# Edits to an antibody Fv against a Nocardia WXG100 protein

Target sequence: MGDELSISPEKVRAAATRLVSLQATLTAAARDIDTKNTSLYDGWTGSAAESMKQIWQRDFGEMKTFIDELTGLAENLTTVADQVEATDTANSNAITQIQAPGNERDA

Starting design: VH: EVQLVESGGGLVQPGGSLRLSCAASGFRFDNYYMSWVRQAPGKGLEWVSLITPDGGATYYADSVKGRFTISRDNSKNTLYLQMNSLRAEDTAVYYCARIRLPAFDLAMAVWGQGTLVTVSS VL: DIQMTQSPSSLSASVGDRVTITCQASQDIYKLLNWYQQKPGKAPKLLIYDADKLQTGVPSRFSGSGSGTDFTFTISSLQPEDIATYYCQQSYSYRLTFGQGTKVEIK

Backbone model:
């Protein structure tokens, strides 16, 4: 329990940045797969082709939803980092005022 | 606060050149796709160009391809549009815009107030 | 390029009326469509992204729907401050395109 689980705003922000990078990579991959699938089915018609296109459209939508959730997590981490910094500042100010009533802490 | 401020617009003769700048502040610039959009007087919005966060890929409308160059300097938090061989039909207010995250939507959630470019003899 | 066609090009309605604007894409764009409001002399403002998701800070009277090629934007109860031109924009392609705009006026 010493300095257990101390949250570093800088490390939390780095994690958020990494999640933004991951969502960008997954977005590019999802769009690339869609392009390849669209090309694959070009000129193919009939009930089998329509069924497979619908399955891909569903899966593409699910991938987009997941990517949106990663972005939301990055935003939540940024909010946590901001809150930790604000709390640390408030605690530092409160300690300074307590330690300096009459302008001394230890002297 | 998040801000985009365009500059560099003005009056230029046909065939001339102009460089627009967009100064970004209040956010981590290198995380975002950026875009230029223009609007001729009394007309609708026309997308001009898009650039990836690291500047590694650029995209242009056919009307400007080969004449305009989008670029960014992430160390200066600045987006640029170099406009060469300007024509009368390039007369417009030019907006810079930040694409929201996730970039999948390519939605322009933050806009500057625009800078006017007038191409006239 | 993907052509976006808005209807109508202009409309007049009374305060409190339900207003509907449509946008049609020249190919399937899934739900990758955004809606913007532009008031005279101002920069555009994002209202709806991903066809039906409300941007933060946008009043709930604005909504969107659709997928594929046919999309609808609705103002459930028109307010005086909603006088503006509205644009759809597809984001399926990195070569973005806007619709031609719909001017909304109060009778």
């Amino acid at each position: 329990m010493g300095d257990e689980l101390s949250i570093s705003p800088e490390k939390v922000r780095a994690a958020a940045t990494r999640l933004v990078s991951l969502q960008a990579t997954l977005t590019a991959a999802a769009r690339d797969i869609d392009t390849k699938n669209t090309s694959l089915y070009d000129g193919w018609t009939g009930s089998a082709a329509e069924s497979m296109k619908q399955i891909w459209q569903r899966d593409f939508g699910e991938m987009k939803t997941f990517i949106d959730e990663l972005t939301g997590l990055a935003e939540n981490l940024t909010t946590v980092a901001d809150q930790v910094e604000a709390t640390d500042t408030a605690n530092s100010n409160a300690i300074t005022q307590i330690q300096a009533p009459g302008n001394e802490r230890d002297a | 606060e998040v801000q985009l401020v365009e500059s560099g617009g003005g009056l230029v003769q046909p065939g001339g050149s102009l460089r627009l700048s967009c100064a970004a502040s209040g956010f981590r610039f290198d995380n975002y796709y950026m875009s230029w959009v223009r609007q001729a007087p009394g007309k609708g919005l026309e997308w001009v160009s898009l650039i990836t966060p690291d500047g590694g890929a650029t995209y242009y409308a056919d009307s400007v391809k080969g004449r305009f160059t989008i670029s960014r300097d992430n160390s200066k938090n600045t987006l640029y549009l170099q406009m060469n061989s300007l024509r009368a039909e390039d007369t417009a207010v030019y907006y810079c815009a930040r694409i929201r995250l996730p970039a999948f939507d390519l939605a322009m959630a933050v806009w500057g107030q625009g800078t006017l470019v007038t191409v006239s003899s | 390029d993907i052509q976006m066609t808005q209807s109508p090009s202009s409309l007049s309605a009374s305060v409190g009326d339900r207003v509907t604007i449509t946008c049609q894409a020249s190919q399937d764009i899934y739900k990758l469509l955004n809606w913007y409001q532009q008031k005279p002399g101002k920069a555009p403002k994002l209202l709806i992204y991903d066809a039906d998701k409300l941007q933060t800070g946008v009043p709930s009277r604005f909504s969107g729907s659709g997928s594929g090629t046919d999309f609808t934007f609705t103002i459930s109860s028109l307010q005086p401050e909603d006088i503006a031109t509205y644009y759809c924009q597809q984001s399926y392609s990195y070569r973005l395109t806007f619709g031609q705009g719909t001017k909304v006026e109060i009778k």

The target was a WXG100 family type VII secretion target from Nocardia. The starting Fv lay across a helical surface running from T17 to D34 and from Q57 to T71, where V20 and F60 offered nonpolar contact and R31, D34, K64 and D68 carried charge.

Binder residues bear the prefix H: (heavy chain) or L: (light chain), and target residues have none. Numbering is sequential along each chain. Structures and outcomes were computed rather than measured, with each effect drawn from a comparison of predicted interfaces. Each trial edited the parent, meaning the best design so far, and only improvements were carried forward.

## Trial 1: H:D105->K

H:D105 in CDR-H3 formed a salt bridge with K64 and lay near the like-charged D68. The predicted binding call for H:D105->K was a loss. The complex could not be modelled reliably, but lysine plausibly turned attraction to K64 into repulsion.

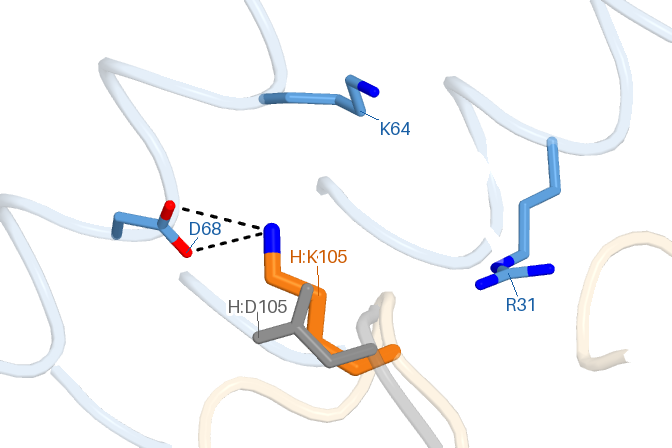
H:D105->K with R31, K64 and D68, showing the old side chain in gray, the new one in orange and target residues in blue. Dashes in these pictures mark polar contacts in a single prediction; the text counts only contacts that most of the models share.

## Trial 2: H:L101->V, H:F104->Y and L:Y30->R

In CDR-H3, H:L101 touched V20, while H:F104 lay against T27, F60 and K64 and made a backbone hydrogen bond to R31. L:Y30 in CDR-L1 hydrogen-bonded to D34 and contacted Q57 and F60. After these edits, the binder was predicted to hold the target more loosely than the parent did. Its placement was uncertain, and no single edit could be blamed.

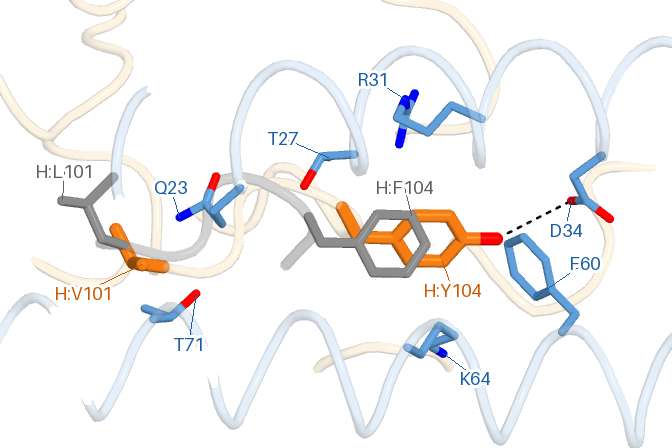
H:F104->Y and H:L101->V with Q23, T27, R31, F60, K64 and T71.

## Trial 3: L:Y30->N

This edit replaced only the tyrosine that met D34, Q57 and F60. With L:Y30->N installed, the design was expected to be an inferior binder. No dependable arrangement emerged, though asparagine was probably too small to replace the ring's packing.

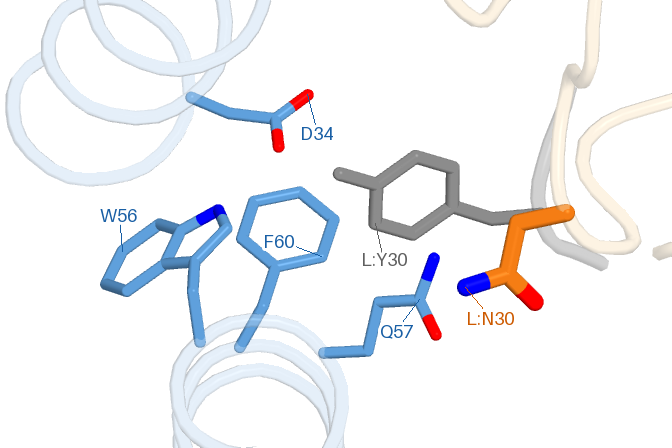
L:Y30->N with D34, W56, Q57 and F60.

## Trial 4: H:F104->Y

Here a hydroxyl was added to the ring lying among T27, F60 and K64. The binder with H:F104->Y was a weaker predicted hit than the parent. Its contacts could not be assigned with confidence, but the site may lack room or a partner for a polar tip.

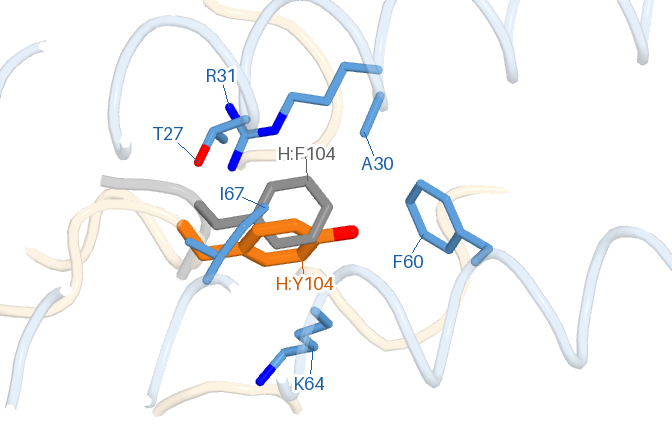
H:F104->Y with T27, A30, R31, F60, K64 and I67.

## Trial 5: L:Y92->R

L:Y92 in CDR-L3 rested on D34, hydrogen-bonded to it and made a backbone hydrogen bond to R31. L:Y92->R produced much tighter predicted binding and was carried forward.

Arginine kept the backbone bond, formed a salt bridge with D34 and hydrogen-bonded to T38. Elsewhere, H:P102 gained contact with Q23, H:F104 with A30, and L:L32 with F60. A long, positive side chain likely suited this spot because it could pair with the acid and also reach the next helical turn.

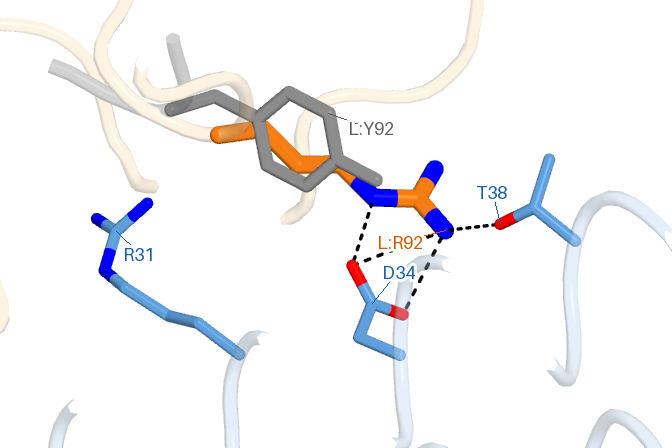
L:Y92->R with R31, D34 and T38.

## Trial 6: H:N31->L

H:N31 in CDR-H1 sat against V20. In the prediction, the H:N31->L mutant looked equivalent to the parent, and it was not kept. Leucine touched the same valine, so its greater hydrophobicity apparently added little.

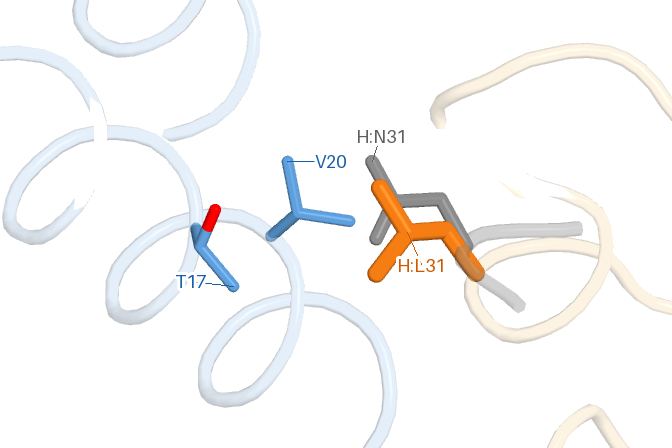
H:N31->L with T17 and V20.

## Trial 7: H:P102->M, L:L32->T and L:Y94->R

H:P102 in CDR-H3 contacted Q23, D68 and T71, L:L32 in CDR-L1 touched F60, and L:Y94 in CDR-L3 lay on R31. The computed binding call for the three edits was a large loss.

Methionine met V20, Q23 and T71 but not D68, and threonine made no lasting contact. Arginine formed a salt bridge with D32 while sitting beside the positive R31. H:L101 also left V20, and H:A103 lost its backbone bond to Q23. Repulsion and lost packing may have outweighed the new contacts, although the edits were not separated.

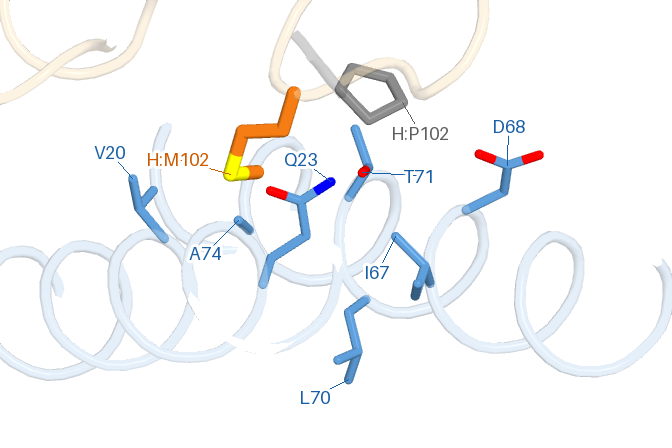
H:P102->M with V20, Q23, D68 and T71.

## Trial 8: H:Y33->W, L:L32->F and L:Y94->N

H:Y33 in CDR-H1 only grazed A24 and A28, while L:L32 met F60 and L:Y94 met R31. After these edits, the modelled hold on the target was looser than the parent's.

Tryptophan lay against A28 and R31, phenylalanine contacted F60 and K64, and asparagine hydrogen-bonded to R31. However, L:Y30 lost its bond to D34 and its packing against F60, and H:P102 left Q23. The larger rings may have displaced useful neighbours.

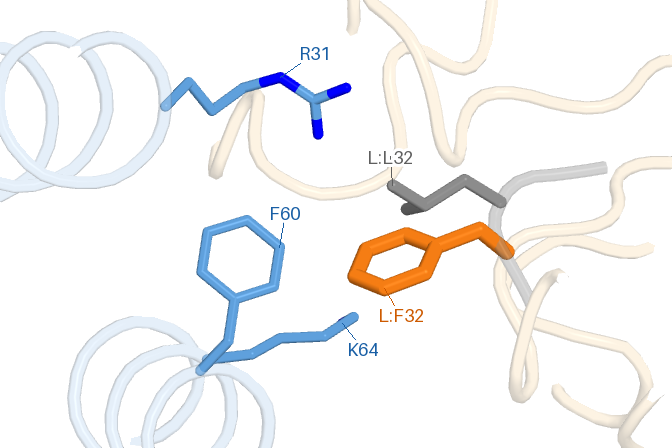
L:L32->F with R31, F60 and K64.

## Trial 9: L:L32->N

The leucine against F60 was exchanged for a polar residue of similar size. With L:L32->N installed, the design was predicted to be a far inferior binder. Asparagine made no stable contact, L:Y30 lost its D34 bond and F60 packing, and L:R92 lost its backbone bond to R31. Leucine probably both covered F60 and helped position the surrounding light-chain residues.

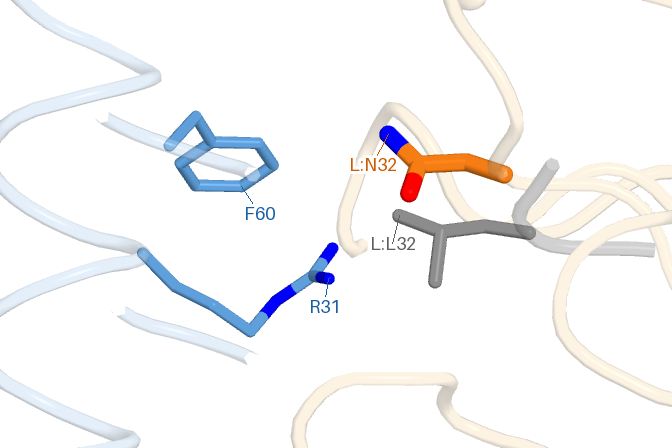
L:L32->N with R31 and F60.

## Trial 10: H:T52->N

H:T52 in CDR-H2 had no consistent contact with the target. H:T52->N left predicted binding essentially unaltered and was not kept. H:P102 picked up I67, but asparagine itself stayed clear of the target, which likely explained the neutral result.

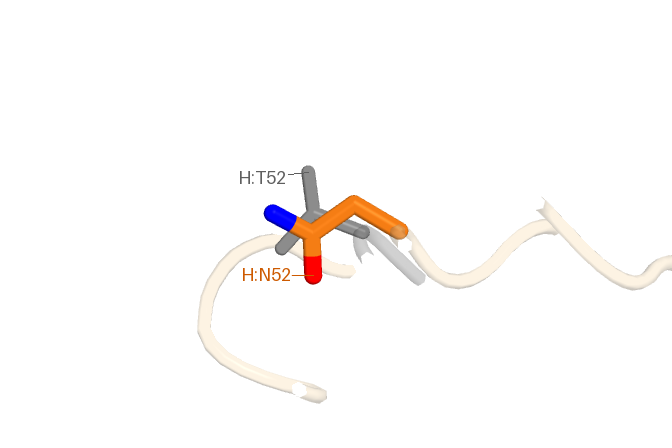
H:T52->N, with no target residue near enough to draw.

## Trial 11: H:D30->N, H:N31->L and H:A103->P

In CDR-H1, H:D30 had no regular partner and H:N31 touched V20. H:A103 in CDR-H3 made a backbone hydrogen bond to Q23. The binder with these edits was a stronger predicted hit and became the parent.

Asparagine hydrogen-bonded to T17, leucine brushed V20 and T78, and proline settled against Q23 and T71. H:R28 gained T78 contact and a salt bridge with D82, although it approached the like-charged R13. H:L101 left V20, and H:P102 left Q23 and T71. Proline may have stiffened the loop while CDR-H1 found new polar partners, but the gain could not be assigned to one edit.

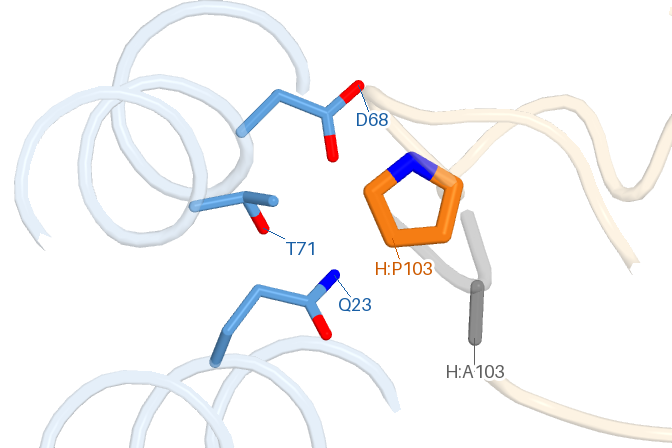
H:A103->P with Q23, D68 and T71.

## Trial 12: H:D105->Y

In this parent, H:D105 made only marginal contact with K64. As modelled, the H:D105->Y mutant looked like a step backward. Tyrosine lay against K64 and D68 and hydrogen-bonded to D68, but H:R28 lost T78 and its D82 salt bridge. Together with the lysine result, this suggested that a small acidic residue fitted better beside K64.

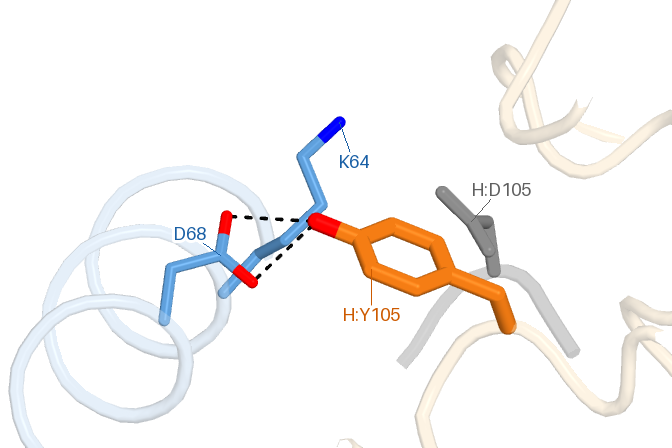
H:D105->Y with K64 and D68.

## Trial 13: H:F104->V

H:F104 nestled among T27, R31, F60 and K64, with backbone bonds to R31 and D68. The predicted call for H:F104->V was a large loss of binding. Valine retained T27, F60 and K64 and added I67, but lost the R31 packing and D68 bond. CDR-H1 also lost its polar links to T17, Q23 and D82. Since tyrosine had also fared worse, the site appeared to prefer a large, wholly nonpolar ring.

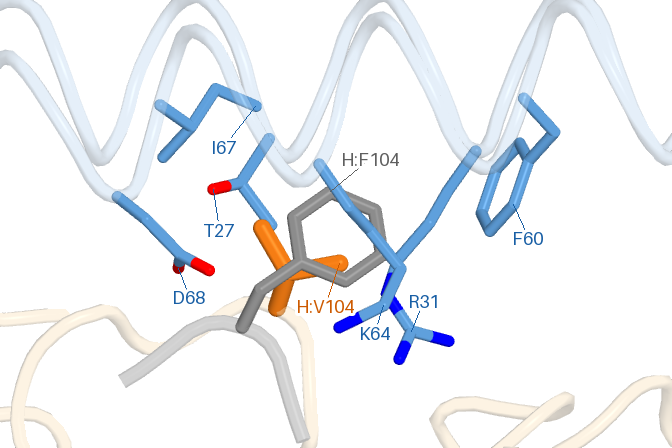
H:F104->V with T27, R31, F60, K64, I67 and D68.

## Trial 14: H:R28->K, H:P53->T and H:L101->R

H:R28 in CDR-H1 paired with D82, touched T78 and lay near R13. H:P53 in CDR-H2 rested on V20, and H:L101 on T71 and E75. After these edits, the binder was expected to hold the target far more loosely than the parent did. No trustworthy placement was obtained, so contacts could not explain the result.

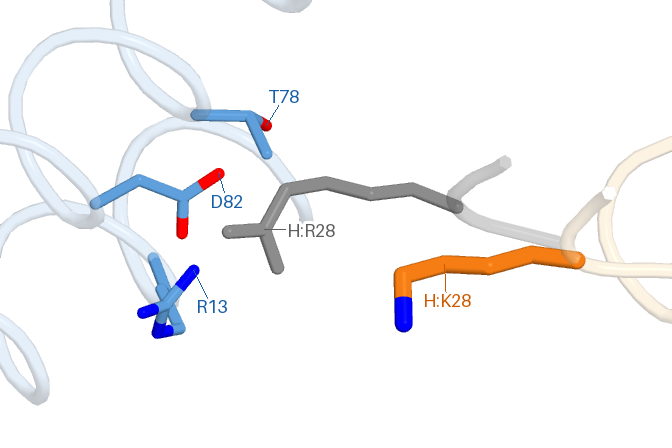
H:R28->K with R13, T78 and D82.

## Trial 15: H:P103->I

H:P103 sat against Q23 and T71. With H:P103->I installed, the design was computed to be a much poorer binder. Isoleucine contacted A24 and T27 instead and made a backbone bond to Q23, as alanine had. The CDR-H1 links to T17, Q23 and D82 disappeared, suggesting that the compact, constrained proline supported the seating of the heavy chain.

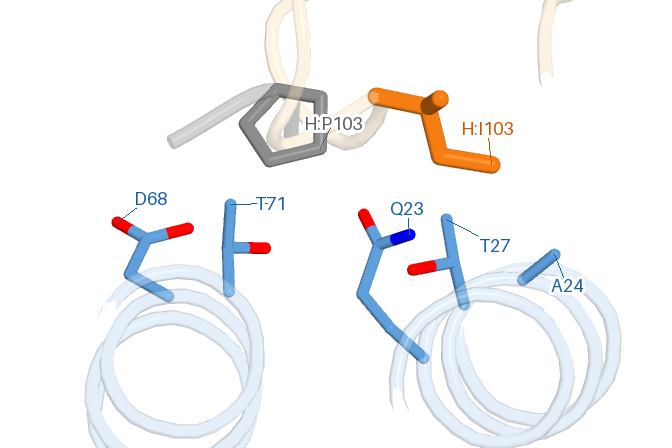
H:P103->I with Q23, A24, T27, D68 and T71.

## Trial 16: H:Y33->P

H:Y33 now hydrogen-bonded to Q23 and lay on A24. H:Y33->P produced much weaker predicted binding. Proline did not engage the target, while H:T52 lost A24, H:D54 lost its bond to S21 and H:L101 lost E75. Removing the ring and restricting the backbone probably disturbed the adjacent loops.

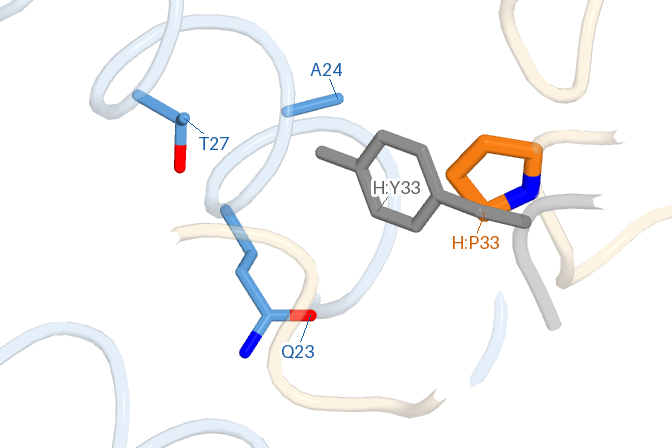
H:Y33->P with Q23, A24 and T27.

## Trial 17: H:L31->F, H:L106->D and L:Y94->M

H:L31 lightly touched V20 and T78, and H:L106 in CDR-H3 grazed R31. L:Y94 contacted A28 and R31 and hydrogen-bonded to the A28 backbone. In the prediction, the triple mutant looked like a large step backward.

Phenylalanine met V20 and A74, aspartate formed a salt bridge with R31, and methionine kept only R31. The bonds from H:N30 to T17 and H:Y33 to Q23 were lost, as was the contact of H:T52 with A24. The new salt bridge apparently could not offset these losses, though each edit's share was unknown.

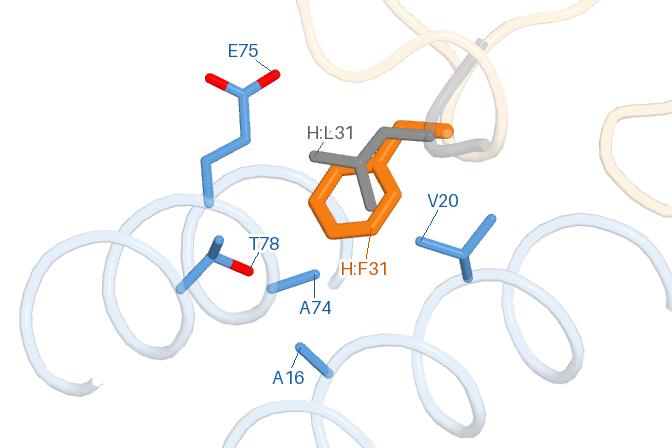
H:L31->F with A16, V20, A74, E75 and T78.

## Trial 18: H:L101->H

H:L101 lay against T71 and E75. The binder with H:L101->H was a stronger predicted hit than the parent and was kept. Histidine preserved both contacts and added a hydrogen bond to E75, while H:Y33 gained packing against Q23. A ring able to donate a hydrogen bond probably suited this polar patch better than leucine did.

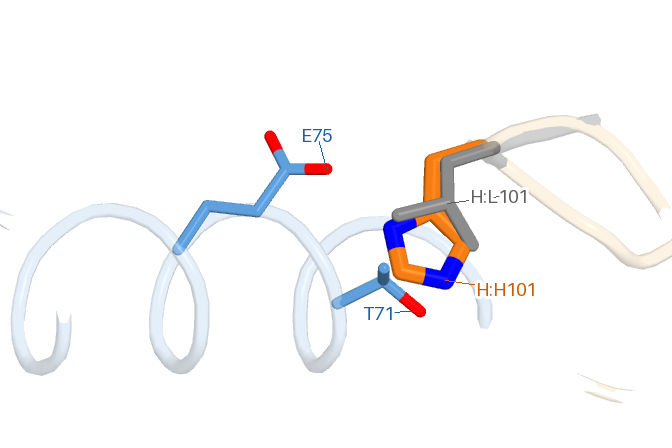
H:L101->H with T71 and E75.

## The resulting design

The best design carried H:D30->N, H:N31->L, H:L101->H, H:A103->P and L:Y92->R. It was predicted to bind far better than the starting design, with a confidently modelled interface.

Final design: VH: EVQLVESGGGLVQPGGSLRLSCAASGFRFNLYYMSWVRQAPGKGLEWVSLITPDGGATYYADSVKGRFTISRDNSKNTLYLQMNSLRAEDTAVYYCARIRHPPFDLAMAVWGQGTLVTVSS VL: DIQMTQSPSSLSASVGDRVTITCQASQDIYKLLNWYQQKPGKAPKLLIYDADKLQTGVPSRFSGSGSGTDFTFTISSLQPEDIATYYCQQSRSYRLTFGQGTKVEIK

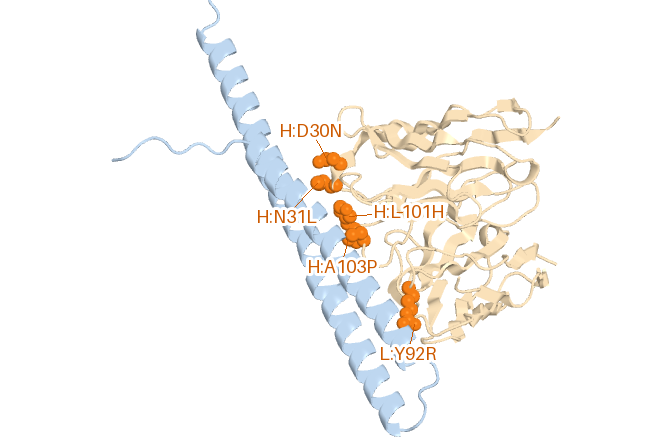
The whole final complex, with the target in pale blue, the binder in pale orange and side chains that differ from the start as orange spheres.

## What the target wants from a binder

The predictions favored a nonpolar centre, with phenylalanine at H:104 among T27, R31, F60 and K64, flanked by tyrosine at L:30 and leucine at L:32. Around it they favored complementary polar groups: arginine at L:92 for D34 and T38, histidine at H:101 for E75, and aspartate at H:105 near K64. Proline at H:103 and tyrosine at H:33 suited the surface around Q23.

The best design also paired H:R28 with D82, H:N30 with T17, L:D50 with K64, and L:Y94 with A28 and R31, although none of these was tested alone.

The predictions disfavored shrinking or hydroxylating H:F104, making L:L32 polar, removing the rings of L:Y30 or H:Y33, and placing bulkier residues at H:103 or H:105. New local contacts often failed to help when established ones elsewhere were lost, particularly the CDR-H1 links to T17, Q23 and D82.